# Reading a minibinder's interface with a bacterial PIN domain

The target is a bacterial PIN domain-containing protein.

Target sequence: MSFDRRIVIDTGVLISAAIRPQSIPALALEKALLYFDVCVSEETLTELAAVLLRRKFDRYAPKALRQTFIDGFRERSVLFAVSGEVSDCPDPKDNKFLALAEAAEAELIVASDPHLTDMHPWRGIPIMPPAAFLVGIR

Starting minibinder: MTDEQRAAFREALRQGIREFRRQFPELRYGSNLYLVVPFVEDGGFYVDFKVRHGEEVVARRVFRS

Backbone model:
């Protein structure tokens, strides 16, 4: 049966992709945007903007270019309203990715944060770092 | 949700997204918001599938399991 392929990507992977355009996270994001529906919520987009627009990242790229990355990612993503709550992650701010993955029936989560990757598999959803996603997912 | 209800939810989501994209291929990405809400009424399990583009609901279907 042919299926839409939906995935969730944590903020850390997106930050790394934005500031290091030829890195493993950047290659993973490119693969995700080409072959999958990358799912987002208002909460995950808000976190991305709050983190990526910090002055600490001025050394990597002007704020305007980082805003362009956010806008481009948002435009190429699939936005879901998330009403369910999840409290399973030891780091409470990471629960938004789990809740999103359930709401979107995501096939997997790409994450660099051990608080998320140590939960693999969570409710049948694989959680893997970007290198594993690049090598192991077709 | 029960396992049966989760399976019904998954199928409704798959069908809804597929049908929306067939009808509006130019709206595949961008500012679309998927609002997909399961509910129970009179013992039946349903999924209210909506897509909002801007402030307008441009697609809606209620799936019955």
């Amino acid at each position: 049966m042919s299926f839409d392929r939906r995935i969730v990507i944590d903020t850390g992977v997106l930050i790394s992709a934005a500031i290091r355009p030829q890195s493993i996270p950047a290659l993973a994001l490119e693969k995700a945007l080409l072959y999958f529906d990358v799912c987002v919520s208002e909460e995950t987009l808000t976190e991305l903007a709050a983190v990526l627009l910090r002055r600490k990242f001025d050394r990597y790229a002007p704020k305007a270019l980082r805003q362009t990355f956010i806008d481009g990612f948002r435009e190429r993503s699939v936005l879901f309203a998330v009403s369910g709550e999840v409290s399973d992650c030891p780091d409470p701010k990471d629960n938004k990715f789990l809740a999103l993955a359930e709401a979107a029936e995501a096939e997997l989560i790409v994450a660099s944060d051990p608080h998320l990757t140590d939960m693999h598999p969570w409710r049948g959803i694989p959680i893997m770092p970007p290198a594993a996603f690049l090598v192991g997912i077709r | 949700m029960t396992d049966e209800q989760r399976a019904a939810f998954r199928e409704a989501l798959r069908q809804g997204i597929r049908e929306f994209r067939r009808q509006f291929p130019e709206l595949r990405y961008g500012s679309n918001l998927y609002l997909v809400v399961p509910f129970v009424e009179d013992g039946g399990f349903y999924v209210d599938f909506k897509v909002r583009h801007g402030e307008e609901v441009v697609a809606r279907r209620v799936f019955r399991s």

All structures and outcomes here are computed predictions, not measurements, and real binding may differ.

## The first helix, the loop and the first strand

The first mutant changes the binder's arginine 21 to tyrosine and glycine 30 to lysine. Predicted affinity falls relative to the starting design, which remains the template, the best design so far on which each mutant is built. In the template, Arg21 on the first helix forms a salt bridge with target Asp37, and Gly30 in the following loop shares a backbone hydrogen bond with target Glu75. Tyrosine cannot keep that charge pair, but the mutant has no reliable modelled pose to show which edit matters.

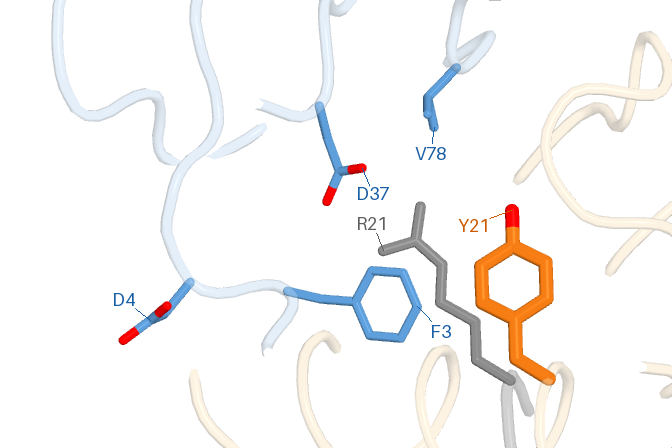
Arginine 21 to tyrosine near target Asp37 and Val78, with the old side chain gray, the new one orange and target residues blue. Dashes in these pictures mark polar contacts in a single prediction; the text follows the consensus of the predictions, so the two can differ.

Changing tyrosine 29 to lysine and glycine 30 to proline weakens predicted binding. The template's Tyr29 lies against target Arg76 and Val78, while the mutant's placement is uncertain. Proline restricts the backbone and lacks an amide hydrogen, so it may disturb the loop's bond to target Glu75, though its effect is not isolated.

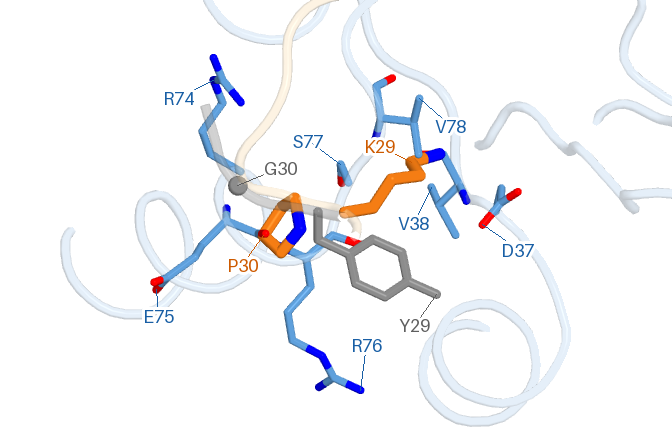
Tyrosine 29 to lysine and glycine 30 to proline, laid onto the template's pose near target Glu75, Arg76 and Val78.

With arginine 21 to glutamate and arginine 28 to alanine, predicted affinity drops. The binder's loop residue Arg28 has no consistent partner to lose, but glutamate at 21 would face target Asp37 with a like charge. Repulsion is a reasonable guess, although no dependable complex emerges to support it.

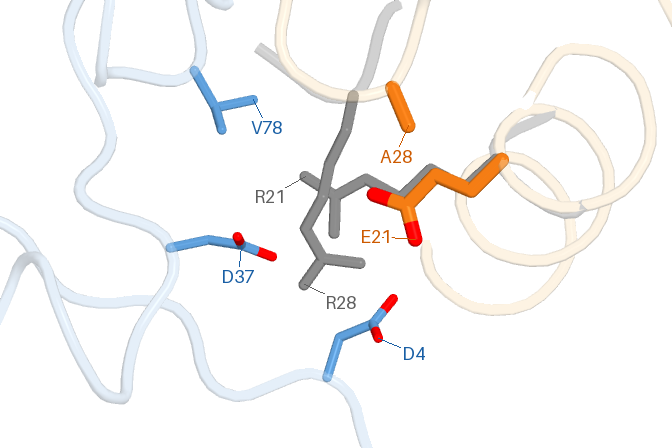
Arginine 21 to glutamate and arginine 28 to alanine, overlaid on the template's pose with target Asp4, Asp37 and Val78.

The next mutant pairs arginine 6 to lysine with tyrosine 29 to phenylalanine, and predicted binding is weaker. The binder's Arg6, early in the helix, forms a salt bridge with target Glu105. Lysine keeps the charge with less reach, and phenylalanine keeps the loop's ring without its hydroxyl. The mutant cannot be placed with confidence, so the cause stays open.

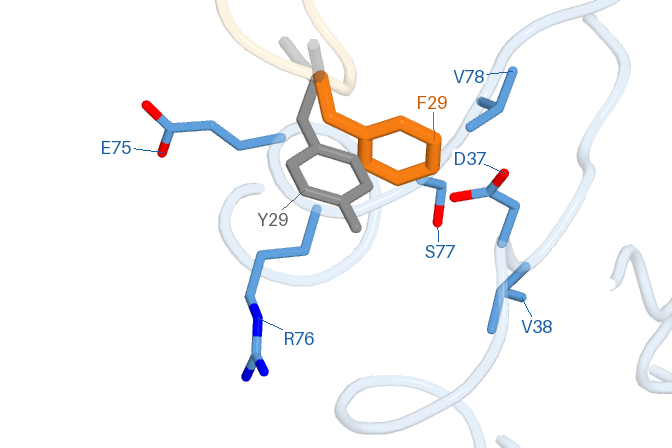
Tyrosine 29 to phenylalanine, laid onto the template's pose beside target Arg76 and Val78.

On its own, leucine 33 to lysine lowers predicted affinity. Leu33, on the binder's first strand, rests against target Leu79, Phe80 and Ala81. The lysine's contacts are unresolved, but a charged group probably suits this nonpolar patch poorly, since it would shed water without gaining a partner.

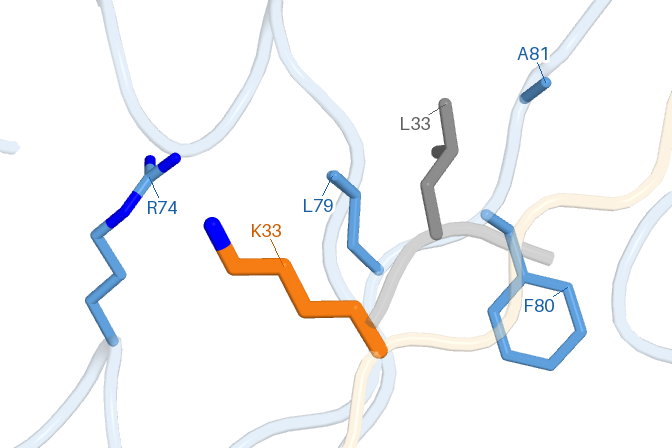
Leucine 33 to lysine beside target Leu79, Phe80 and Ala81.

## The helix face and its neighbors

Phenylalanine 9 to tyrosine comes together with tyrosine 29 to lysine. Predicted affinity rises sharply, and this mutant becomes the template. Where the binder's Phe9 leans only on target Glu105, Tyr9 also meets target Ala103 and hydrogen bonds to its backbone. In the loop, Lys29 keeps the contacts with target Arg76 and Val78, adds Ser77 and forms a salt bridge with Asp37, while the binder's Arg28 pairs with target Glu75.

Both edits add plausible polar interactions, so neither takes sole credit. Lys29 also appeared alongside Pro30, which suggests that the earlier loss came from the proline or from lacking Tyr9.

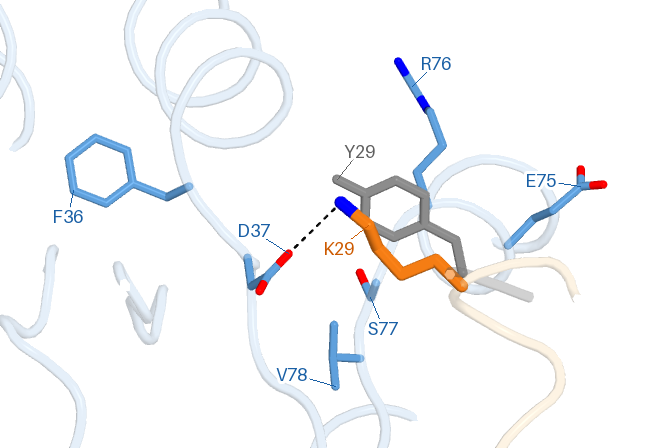
Tyrosine 29 to lysine among target Asp37, Arg76, Ser77 and Val78.

Changing leucine 13 to arginine and leucine 33 to methionine makes predicted binding much weaker. The template's Leu13 extends from the helix into a site lined by target Arg6, Phe80, Ala104 and Glu105. Arginine would bring a positive charge close to the target's own, and methionine would put a more flexible chain against target Leu79 through Ala81. Without a trustworthy pose, both remain possible causes.

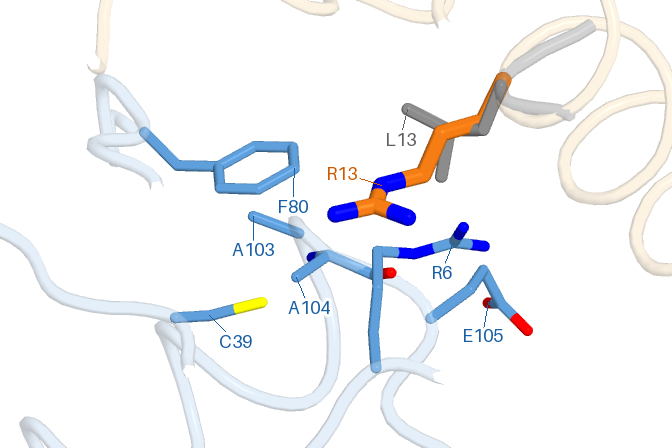
Leucine 13 to arginine, overlaid on the template's pose near target Arg6, Phe80 and Glu105.

Arginine 21 to lysine, combined with tyrosine 34 to phenylalanine, brings a large fall in predicted affinity. The binder's Tyr34 lies over target Val78 and Phe80, and its backbone bonds to target Leu79 and Ala81, strand to strand. Phenylalanine could in principle keep those bonds, just as lysine could keep the bridge to target Asp37. The mutant finds no convincing position, and the contacts do not explain so large a loss.

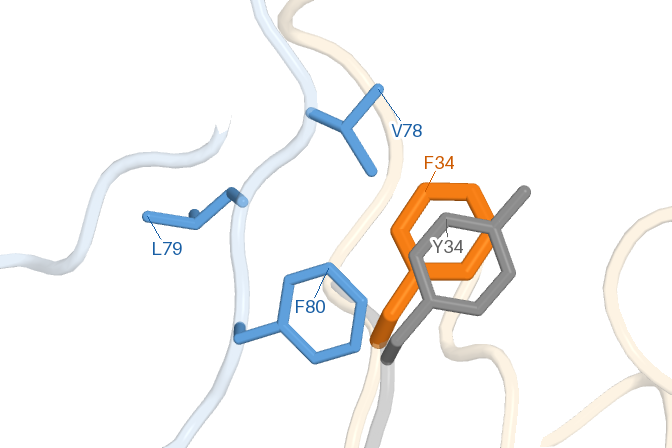
Tyrosine 34 to phenylalanine, laid onto the template's pose along target Val78, Leu79 and Phe80.

When tyrosine 9 goes to isoleucine and arginine 14 to histidine, predicted binding is far weaker. Ile9 loses the hydrogen bond and contact with target Ala103 and only grazes Glu105. Further along the helix, His14 touches target Phe3 where Arg14 touched Asp4. The short, branched isoleucine probably cannot fill in for tyrosine, though histidine may share the blame.

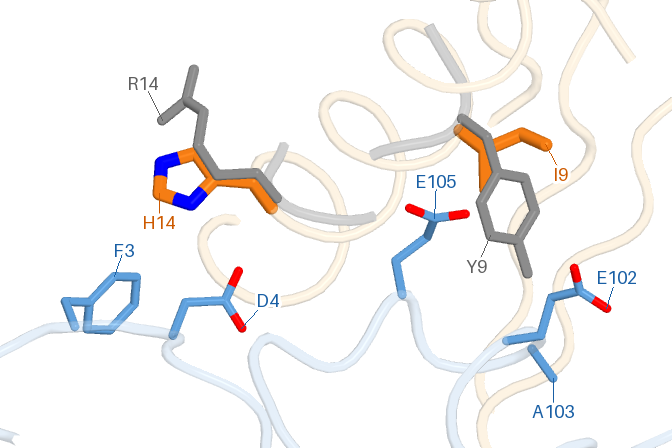
Tyrosine 9 to isoleucine and arginine 14 to histidine, with target Phe3, Asp4, Ala103 and Glu105.

Another mutant combines leucine 13 to phenylalanine with arginine 14 to histidine. Predicted affinity falls steeply. Phe13 keeps leucine's neighbors, but His14 leaves target Asp4 and only brushes target Arg6 and Glu105. Elsewhere, the binder's Arg21 loses its bridge to target Asp37, Gly30 loses its bond to target Glu75, and binder Arg6 nears the like charge of target Arg123. The larger ring may be shifting the whole binder, at the cost of distant contacts.

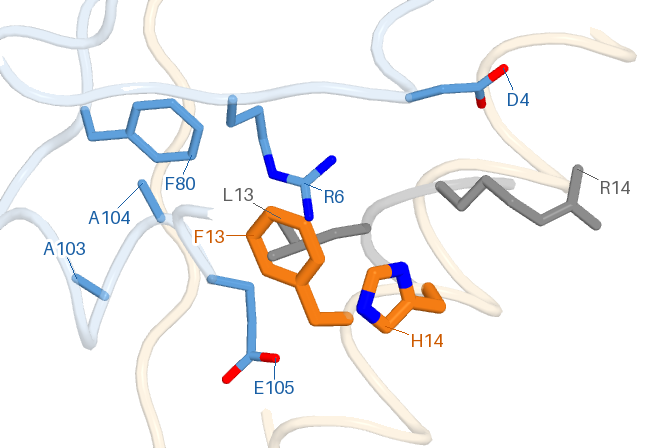
Leucine 13 to phenylalanine and arginine 14 to histidine near target Asp4, Arg6, Phe80 and Glu105.

Tyrosine 9 to leucine, made alone, greatly weakens predicted binding. Leu9 still contacts target Glu105, but neither touches nor hydrogen bonds to target Ala103. This isolates position 9 and suggests that a nonpolar side chain is not enough: the site seems to favor a ring that carries a hydroxyl out to the target's backbone.

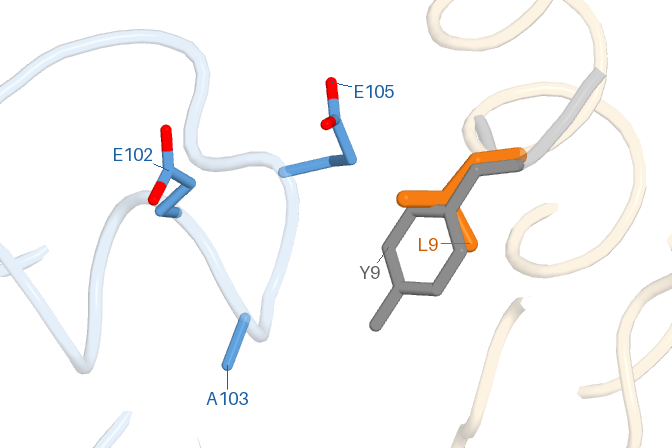
Tyrosine 9 to leucine beside target Glu102, Ala103 and Glu105.

## Around the loop and the paired strands

With asparagine 32 to valine, predicted affinity rises, and the edit joins the template. This binder loop residue makes only glancing contact with target Leu79 before and after, so the contacts do not explain the gain. Valine favors extended backbones and might help organize the strand that follows.

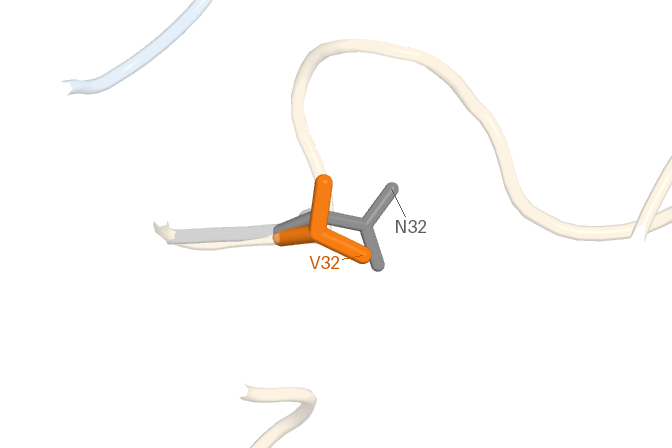
Asparagine 32 to valine, with no target residue close enough to draw.

Arginine 10 to histidine plus leucine 33 to serine leaves predicted binding much weaker. On the helix, His10 gives up arginine's salt bridge with target Glu105 and bonds to the backbone of target Glu102, while the binder's Arg14 takes up a bridge to Glu105. Ser33 reaches target Leu79 but no longer Phe80 or Ala81, and the binder's Leu13 also loses target Phe80 and Arg6. The new polar contacts apparently cannot make up for the thinner hydrophobic center.

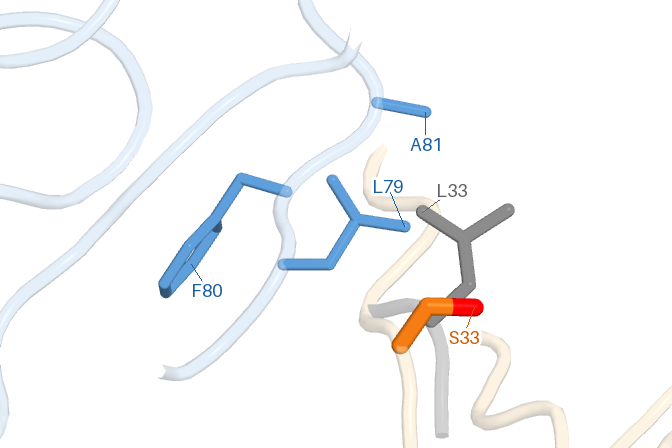
Leucine 33 to serine beside target Leu79, Phe80 and Ala81.

Changing lysine 29 to alanine and leucine 35 to lysine sends predicted affinity far lower. Ala29 loses the salt bridge with target Asp37 and only skims the nearby surface, while the binder's Tyr9 loses some contact with target Ala103. On the strand, Lys35 still meets target Ala81 as leucine did. The lost bridge is the most visible explanation, but the new charge at 35 could also contribute.

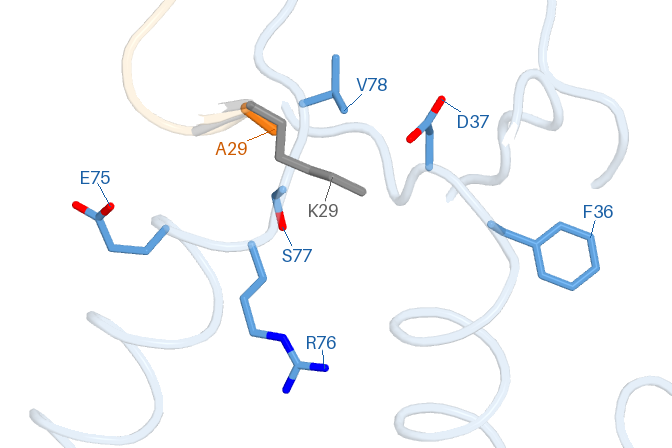
Lysine 29 to alanine near target Asp37, Arg76 and Val78.

## The binder's sheet and the rim of the interface

Glycine 44 to serine leaves predicted affinity about the same, and the template keeps its glycine. Neither residue at this spot on the binder's second strand makes lasting contact with the target, which fits the neutral result.

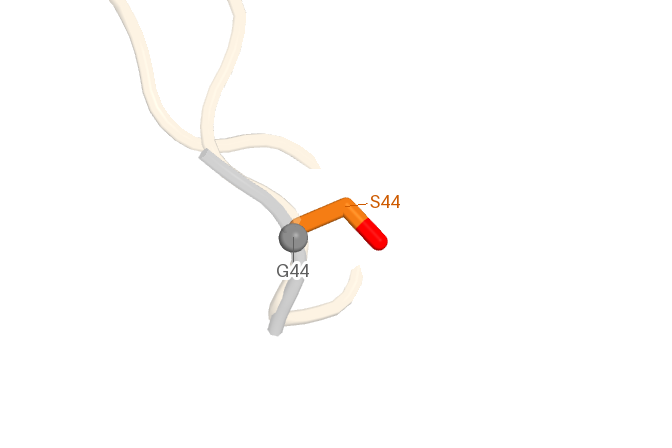
Glycine 44 to serine, with no target residue near enough to show.

For leucine 13 to phenylalanine with lysine 29 to phenylalanine, predicted binding is far weaker. The mutant's arrangement on the target is uncertain. Phe29 cannot replace lysine's salt bridge with target Asp37, and Phe13 may crowd the site beside target Phe80, in line with the earlier mutant carrying that ring.

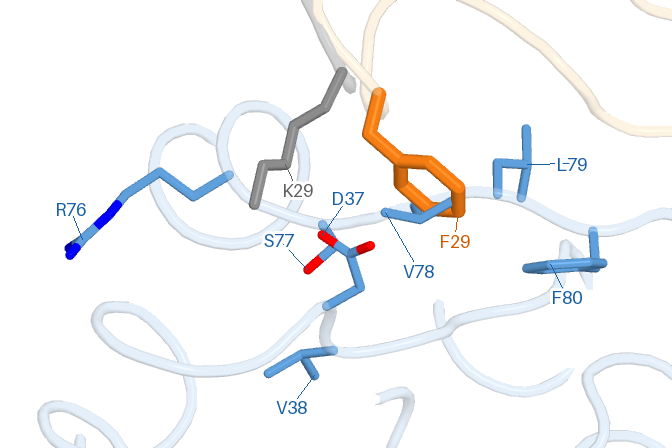
Lysine 29 to phenylalanine, overlaid on the template's pose near target Asp37, Arg76 and Val78.

Valine 37 to threonine and alanine 59 to phenylalanine together strengthen predicted binding, and both pass into the template. They sit on the binder's first and third strands, and neither position consistently touches the target before or after. They may act through the binder's own fold, but the contacts offer no explanation and the two effects cannot be separated.

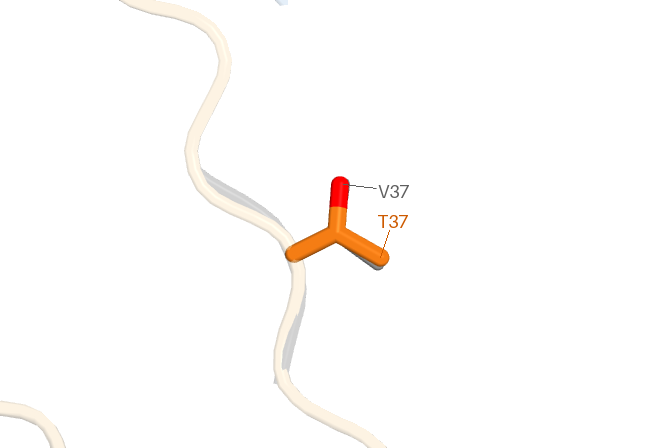
Valine 37 to threonine, with no target residue within drawing range.

With arginine 18 to glutamine and valine 32 to tryptophan, predicted affinity falls a long way. Position 18 on the binder's helix has no regular target partner in either form, and Trp32, like valine, only grazes target Leu79. The binder's Lys29 even gains a hydrogen bond to the backbone of target Phe36. These contacts do not account for the loss, which might arise within the binder.

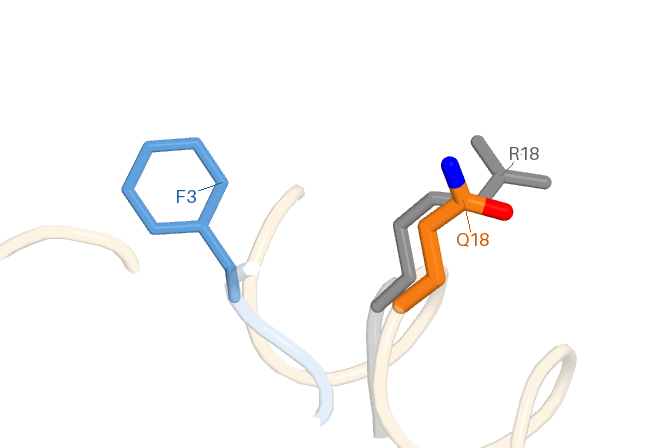
Arginine 18 to glutamine, shown with target Phe3.

## The whole interface

The best design carries phenylalanine 9 to tyrosine, tyrosine 29 to lysine, asparagine 32 to valine, valine 37 to threonine and alanine 59 to phenylalanine. Its predicted binding is far stronger than the starting design's, and its interface is modelled with confidence.

Best design: MTDEQRAAYREALRQGIREFRRQFPELRKGSVLYLVTPFVEDGGFYVDFKVRHGEEVVFRRVFRS

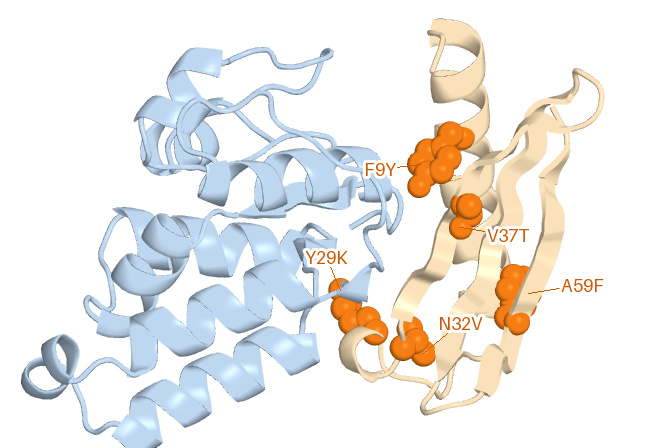
The whole complex, with the target pale blue, the binder pale orange and side chains that differ from the start as orange spheres.

The predictions favor a binder that pairs a strand with the target's backbone at Leu79 and Ala81, as Tyr34 does, and covers the patch around target Phe80 with medium-sized nonpolar side chains, here Leu13 and Leu33. Around that center they favor tyrosine at binder position 9, reaching the backbone of target Ala103, and positive charges facing the target's acids: binder Arg6 and Arg10 toward Glu105, and binder Arg21 and Lys29 toward Asp37. The binder's Gly30 holds its loop against the backbone of target Glu75. Val32 and the Thr37 and Phe59 pair are also favored in the binder, despite little or no target contact.

The clearest things to avoid, each predicted from a single edit, are lysine at binder position 33 and leucine in place of Tyr9. Paired edits argue less directly against bulk or charge at 13, serine at 33, tryptophan at 32, replacing Gly30, and removing the positive charges that face target Asp37. Even conservative swaps can lower predicted affinity here, so the exact reach and shape of a side chain appear to matter along with its chemical class.